Client: My target is BgtE-40011, from Blumeria graminis: MISRLSSLSIFLGLFISESAARYVCPSTKAFSDYMVGSRADEIYALGERLDSQRGGQSEYGGIKFIGSKDSGYFAFEGSFDPQEKSKIYRVQVVYSTKKTYLIEITHFRGGKTTNTCDGP

The starting design is a 94-residue minibinder: MSKFLRFLNSEPFLEAVESLPPSDPEKDLEFIRMFLEYGYVLSVPFQLRRAINASKKDPEVRRELKRILRRAARNHPENREVYEAILEQLDELD

Backbone model:
């Protein structure tokens, strides 16, 4: 009885969090704070470890390194990819503040557009 | 071996996983189930690694992860190689 309520509460908590969007993209797609924030923590942890190993490369081990510590802006960017054909989602996390941006990339014939989703 | 499987086993990724706070295996499994229902395996590498690790010591986690992966392999053939490789590892733990 208690374990079933706990399992149901966990499941409903995940479902409710996903329906309570904190990131809204220009395409009107929306994502929960939990989904984007969890990915941001993962990207940050991975980016920190790869920074010393990348040898100055701007992309290494699935992380794109934006800017530099010398330029006053340095961020890790990684995939947040639900495998939609026309749209790719990436998460960018600022190194110094952990400020997180969700980026929507829409592909067309002849190009692409890149937009930062509205978020907290 | 697929690029995703090589990533799951890479030292920097494993170190990143170990640097994060412990997670509840039930929550990791629910996350995996939700994403793999749509075939989004590339979105859940951290949850997969944590669930695989937990399954080594908990047969109930192992059984449920296998169930999720078998369903994903049936329903989403584009990443079947990944699901079957992980299933093979889990079967060796039995």
């Amino acid at each position: 009885m208690i374990s079933r309520l706990s399992s149901l509460s966990i499941f409903l908590g995940l479902f409710i969090s996903e329906s309570a969007a904190r990131y809204v993209c220009p395409s009107t797609k929306a994502f929960s704070d939990y989904m984007v924030g969890s990915r941001a923590d993962e990207i940050y942890a991975l980016g920190e470890r790869l920074d010393s190993q990348r040898g100055g490369q701007s992309e290494y081990g699935g992380i794109k390194f934006i800017g530099s510590k010398d330029s006053g802006y340095f961020a890790f960017e990684g995939s947040f990819d639900p495998q939609e054909k026309s749209k790719i989602y990436r998460v960018q996390v600022v190194y110094s503040t952990k400020k997180t941006y969700l980026i929507e990339i829409t592909h067309f014939r002849g190009g692409k557009t890149t937009n930062t989703c509205d978020g907290p | 071996m697929s690029k995703f499987l090589r990533f799951l086993n890479s030292e920097p990724f494993l170190e990143a996983v170990e640097s994060l706070p412990p997670s509840d295996p039930e929550k990791d499994l629910e996350f995996i189930r939700m994403f793999l229902e749509y075939g989004y395996v590339l979105s859940v590498p951290f949850q997969l690694r944590r669930a695989i690790n937990a399954s080594k010591k908990d047969p109930e986690v192992r059984r449920e992860l296998k169930r999720i992966l078998r369903r994903a392999a049936r329903n989403h053939p584009e990443n079947r190689e990944v699901y079957e490789a992980i299933l093979e590892q889990l079967d060796e733990l039995d």

How does it sit?

Consultant: The binder's Phe7, Pro12, Ala16, Leu20 and Phe46 cover a target helix running through Glu42, Ala45, Leu46 and Leu50. Binder Gln47 hydrogen-bonds to target Glu42, Ser43 to target Arg39, and Tyr40 to the backbone of target Pro82, in a loop. These structures and all binding changes are computational predictions, not observations. Each candidate is built on and compared with the best design so far, the incumbent.

Client: What about glutamine in place of Glu15 and glutamate in place of Ala16?

Consultant: The pair is predicted to impair binding severely, with no reliable pose. In helix 2, Glu15 only grazes target Arg49, while Ala16 nestles against target Ala45 and Leu46. A charge may suit that nonpolar spot poorly.

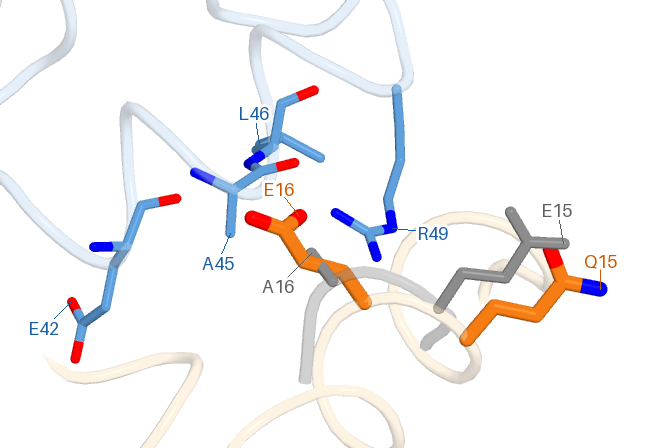
Glutamine replaces Glu15 and glutamate replaces Ala16, overlaid on the earlier pose near target Ala45, Leu46 and Arg49, with old side chains gray, new ones orange and target residues blue. Only one of the repeated predictions is pictured each time, with dashes for its possible hydrogen bonds; only those that persist from model to model count as bonds in the text.

Client: Lysine in place of Glu11 and glutamate in place of Leu42?

Consultant: This candidate scores above the start and becomes the incumbent. The binder shifts, but neither position, in helix 2 and a loop respectively, holds a steady target contact before or after, so contacts leave the gain unexplained.

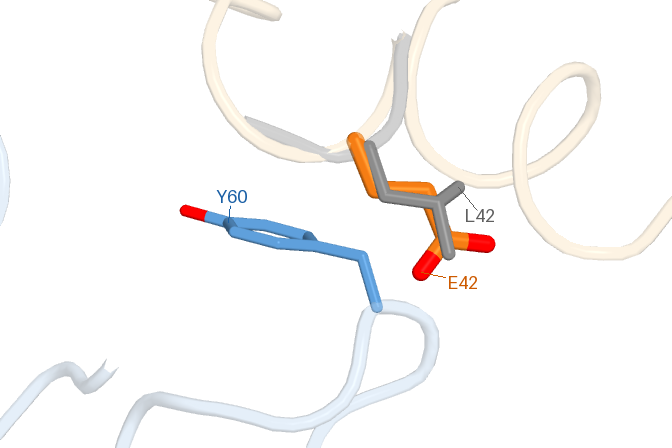
Glutamate replaces Leu42 near target Tyr60, with the old binder overlaid on the new pose.

Client: Glutamate in place of both Arg6 and Gln47?

Consultant: The modelled interface improves, and both mutations carry forward. In helix 4, position 47 trades its hydrogen bond to target Glu42 for a salt bridge with target Arg39, a plausible source of the gain. Position 6, in helix 1, makes no lasting contact either way. As the pose adjusts, binder Phe7 reaches target Ile63 and Ser43 loses its bond to Arg39.

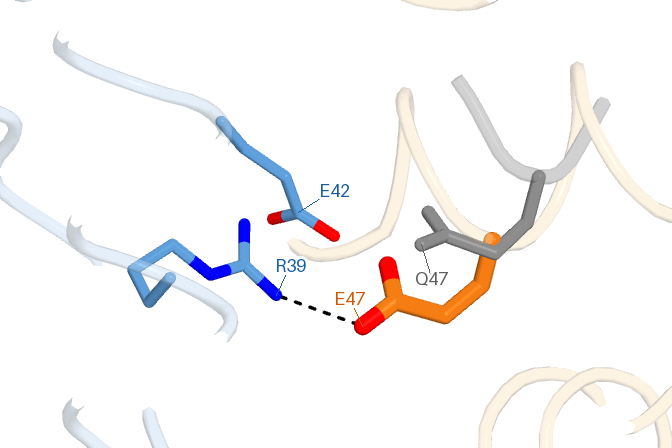
Glutamate replaces Gln47 beside target Arg39 and Glu42.

Client: Aspartate in place of Tyr38 and alanine in place of Ser43?

Consultant: That makes a poorer predicted binder. In helix 3, Tyr38 lies against target Pro82 and Gln83, hydrogen-bonding to the latter; aspartate exchanges this for a salt bridge with target Lys85. Ala43, in a loop, meets target Asp81, but the shifted binder loses contacts through Phe7, Phe35 and Tyr40. The new bridge apparently cannot repay the lost packing.

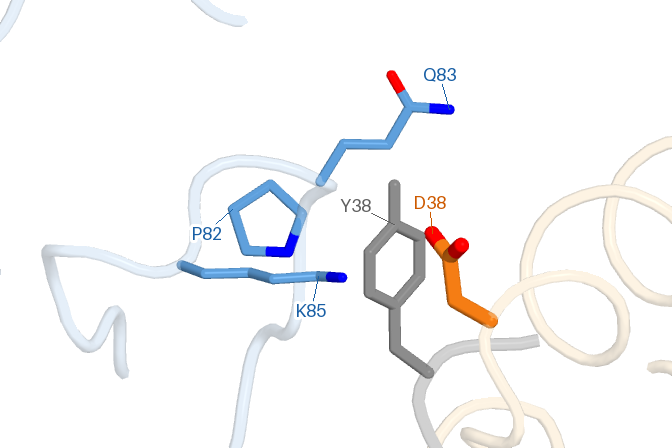
Aspartate replaces Tyr38 near target Pro82, Gln83 and Lys85.

Client: Glycine in place of Ser10 and tryptophan in place of Arg50?

Consultant: It scores far below the incumbent and finds no dependable placement. Arg50, in helix 4, forms a salt bridge with target Glu42 that tryptophan cannot. Ser10 merely brushes target Tyr60, though glycine could also loosen its loop.

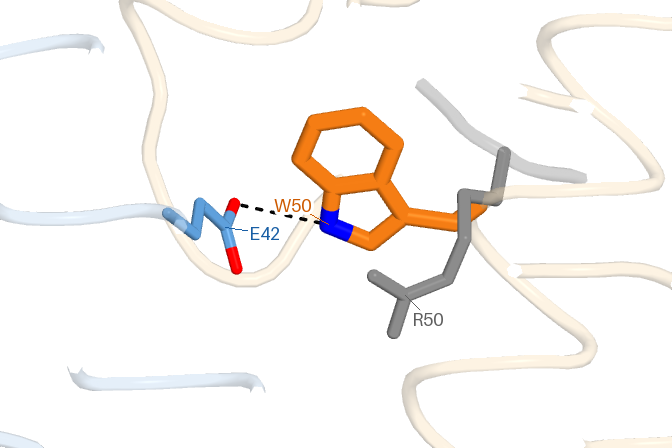
Tryptophan replaces Arg50 near target Glu42.

Client: Valine in place of Ala16 and lysine in place of the binder's Glu42?

Consultant: The modelled interface deteriorates sharply. Valine keeps target Ala45 and Leu46 and adds Arg49, while position 42 loses a faint contact with target Ile63. The binder moves: Glu15 pairs with target Arg49, but Leu20 leaves target Asp41 and Ala45, and Phe7 leaves Ile63. Valine's bulk may displace helix 2, though the charge reversal could contribute.

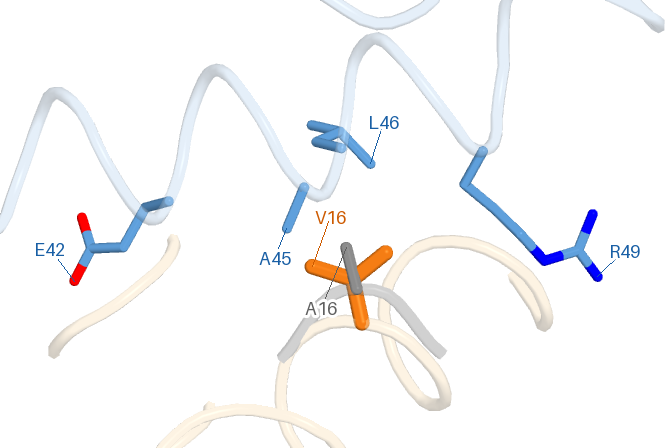
Valine replaces Ala16 among target Glu42, Ala45, Leu46 and Arg49.

Client: Asparagine in place of Tyr40?

Consultant: This mutation is predicted to improve binding and joins the incumbent. The loop residue gives up target Pro82 and only skims Ser79. However, binder Ser43 now rests against target Gly78 and hydrogen-bonds to the Ser79 backbone, and binder Pro12 gains target Arg49. The smaller side chain may let the loop settle closer.

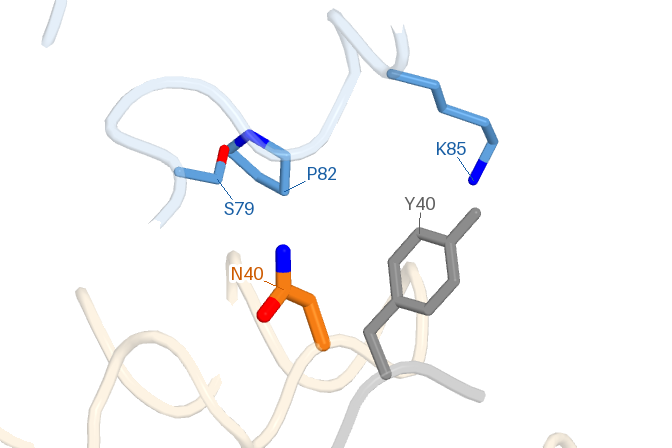
Asparagine replaces Tyr40 near target Ser79, Pro82 and Lys85.

Client: Lysine in place of Phe13?

Consultant: It is a much poorer predicted binder. In helix 2, Phe13 covers target Leu46, whereas lysine scarcely reaches Ala45. The binder shifts, making contacts at target Gly61 and Tyr34 but pulling Pro12 off target Arg49, Leu50 and Gln53. The ring seems to anchor this helix.

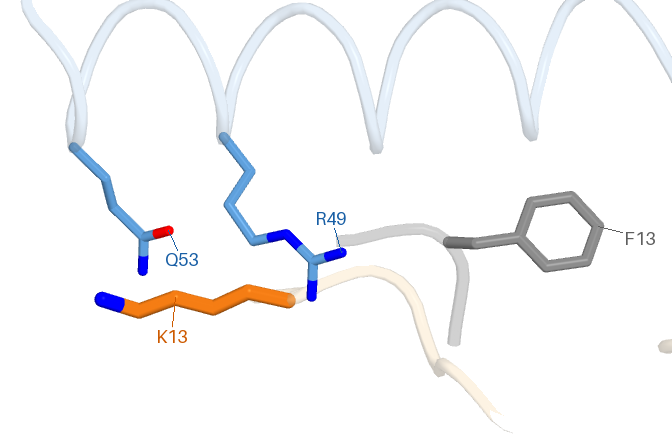
Lysine replaces Phe13 near target Arg49 and Gln53, with the old binder overlaid on the new pose.

Client: Valine in place of Phe13 and glutamine in place of Glu47?

Consultant: The candidate scores below the incumbent. Valine is nonpolar but short, and hardly reaches target Leu46. Neutral glutamine forfeits the bridge to target Arg39 and only grazes target Glu42. Either loss could matter.

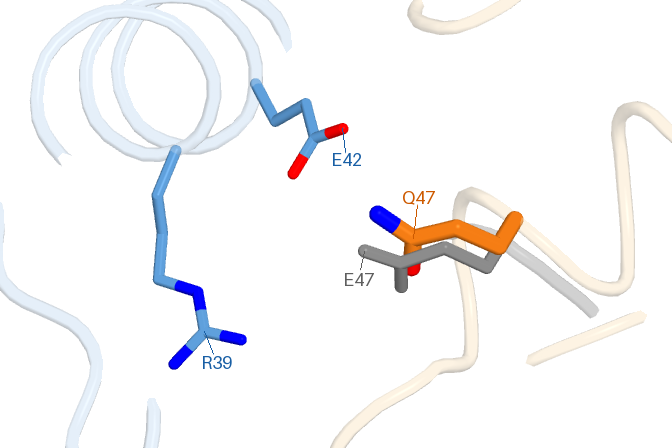
Glutamine replaces Glu47 beside target Arg39 and Glu42.

Client: Isoleucine in place of Phe4 and alanine in place of Phe46?

Consultant: Predicted binding is heavily impaired, and no convincing pose emerges. Phe4, in helix 1, leans on target Ile63; Phe46, in helix 4, covers target Glu42 and Leu46. Removing both rings probably strips away too much nonpolar surface.

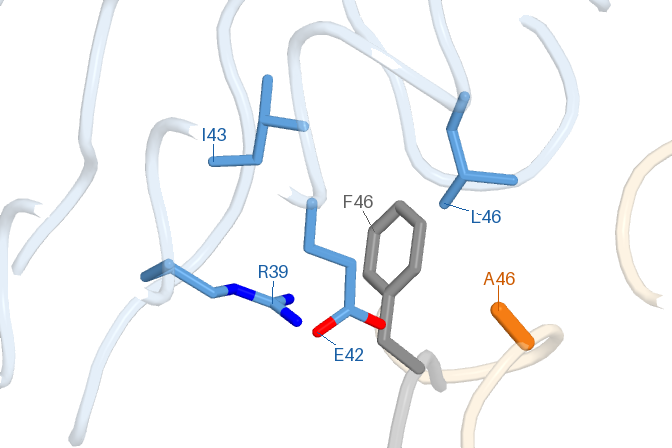
Alanine replaces Phe46 near target Arg39, Glu42, Ile43 and Leu46.

Client: Leucine in place of Ala16 and asparagine in place of Ser43?

Consultant: The modelled interface deteriorates drastically, leaving the pose uncertain. Ala16 fits against target Ala45 and Leu46, and Ser43 against target Gly78 and Ser79, with its backbone again bonded to target Arg39. Larger residues may crowd either site.

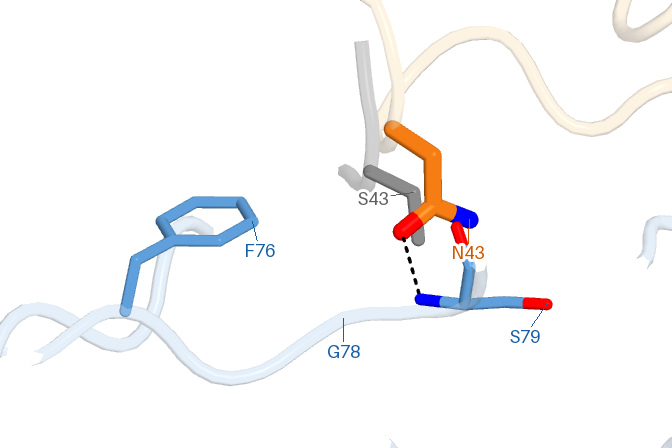
Asparagine replaces Ser43 near target Phe76, Gly78 and Ser79.

Client: Alanine in place of Pro12 and methionine in place of Arg50?

Consultant: Together they are predicted to impair binding. In helix 2, proline's ring sits against target Arg49, Leu50 and Gln53, which alanine only brushes. Methionine loses the bridge to target Glu42, and binder Glu47 now lies near that same negative charge, so Arg50 may also offset repulsion.

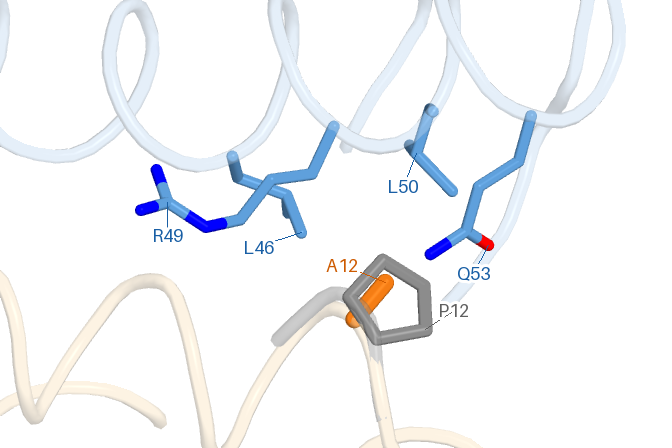
Alanine replaces Pro12 near target Leu46, Arg49, Leu50 and Gln53.

Client: Glutamine in place of Pro12 and phenylalanine in place of Leu20?

Consultant: This scores far below the incumbent. Glutamine keeps target Arg49 and Leu50 but loses Gln53. Phenylalanine, in a loop, retains leucine's partners, target Asp41, Glu42 and Ala45. Some contacts even appear elsewhere, so contacts alone don't explain so large a drop.

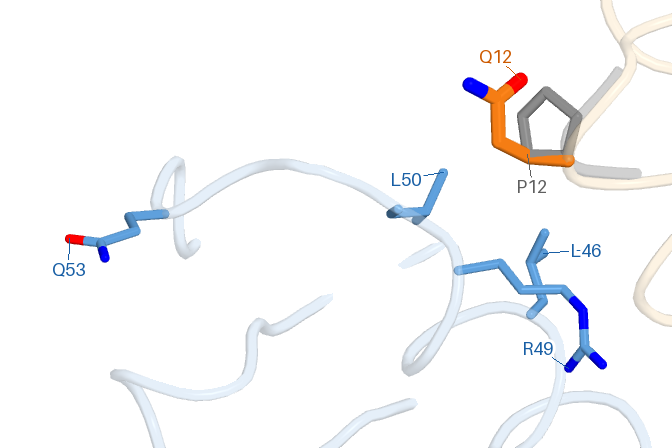
Glutamine replaces Pro12 near target Leu46, Arg49, Leu50 and Gln53.

Client: Tryptophan in place of Phe7 and aspartate in place of Phe46?

Consultant: The result is a far poorer predicted binder, without a trustworthy pose. Phe7, in helix 1, fits among target Leu46, Tyr60 and Ile63, where tryptophan may be too big. Aspartate takes a ring off Leu46 and would put negative charge beside target Glu42.

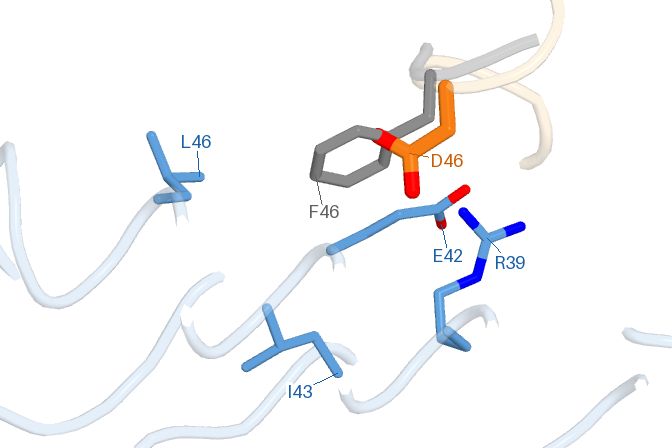
Aspartate replaces Phe46, overlaid on the earlier pose near target Arg39, Glu42, Ile43 and Leu46.

Client: Lysine in place of Phe13 and alanine in place of Glu30?

Consultant: The modelled interface deteriorates greatly, and no pose is credible. Glu30, in helix 3, has no stable target contact. Lysine at 13 is very costly alone, so uncovering target Leu46 is the likelier cause.

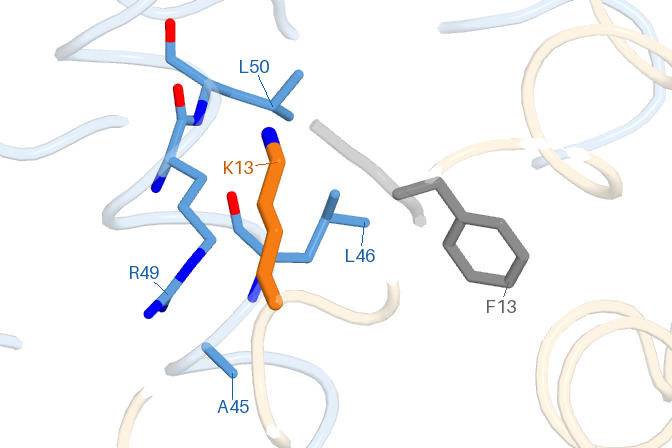
Lysine replaces Phe13, overlaid on the earlier pose near target Ala45, Leu46, Arg49 and Leu50.

Client: Phenylalanine in place of Leu20 and glutamine in place of Asn40?

Consultant: It scores below the incumbent. Phe20 again keeps leucine's partners, and the longer glutamine hydrogen-bonds to the backbone of target Pro82. But binder Ser43 loses its packing against target Gly78 and Ser79, and Phe46 trades target Leu46 for Arg39. As with tyrosine, a longer residue at 40 may hold the loop away.

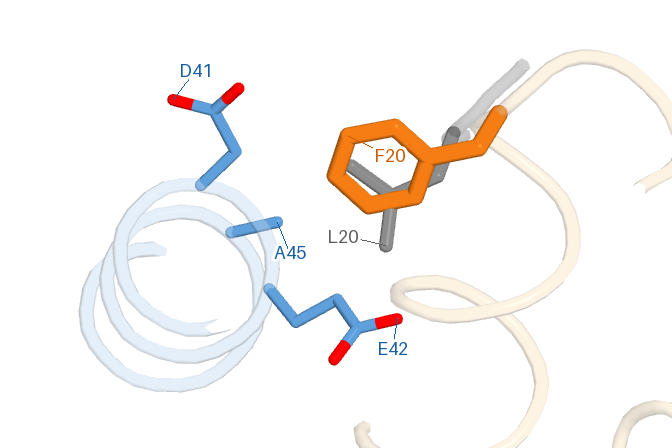
Phenylalanine replaces Leu20 beside target Asp41, Glu42 and Ala45.

Client: Threonine in place of Lys3 and phenylalanine in place of Met34?

Consultant: Predicted binding is essentially unchanged, so the incumbent stays. In helix 1, threonine loosens lysine's contact with target Gly61; in helix 3, phenylalanine keeps target Pro82 and adds Gln83. The effects may be small or may cancel.

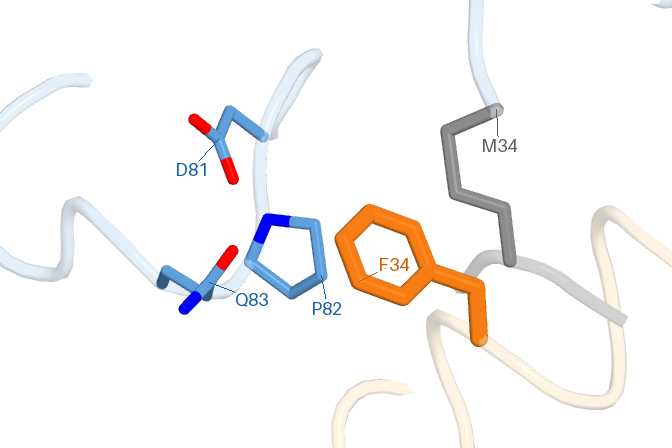
Phenylalanine replaces Met34 near target Asp81, Pro82 and Gln83.

Client: Which design is best overall?

Consultant: The one carrying Glu6, Lys11, Asn40, Glu42 and Glu47, which scores far above the start, with a confidently modelled interface: MSKFLEFLNSKPFLEAVESLPPSDPEKDLEFIRMFLEYGNVESVPFELRRAINASKKDPEVRRELKRILRRAARNHPENREVYEAILEQLDELD

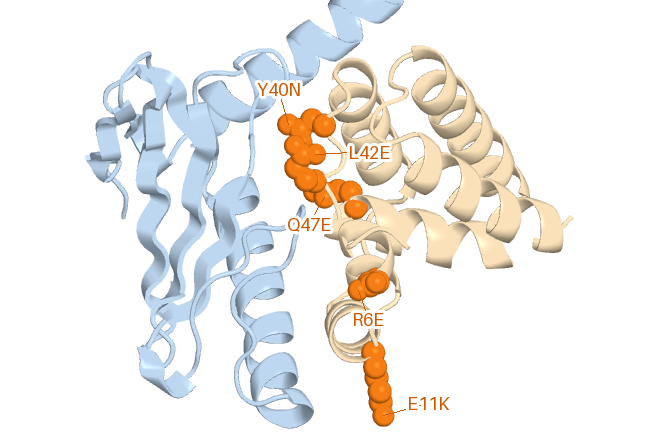
The final complex, with the target pale blue, the binder pale orange and side chains that differ from the start as orange spheres.

Client: So what does this target want?

Consultant: The predictions favor nonpolar cover around target Leu46 and Ile63, supplied by binder Phe4, Phe7, Phe13 and Phe46, with Pro12, a small Ala16 and Leu20 along the target helix. They favor complementary charges alongside: binder Glu47 for target Arg39, and Arg50 for target Glu42. Near the target's Gly78 to Gln83, they prefer compact, polar Asn40 and Ser43, with binder Met34, Phe35 and Tyr38 around Pro82.

They discourage charged or shorter residues at the phenylalanines, bulk at 16 or 43, long side chains at 40, and giving up either salt bridge. Only positions 13 and 40 are changed alone, so the other preferences are inferences from paired mutations.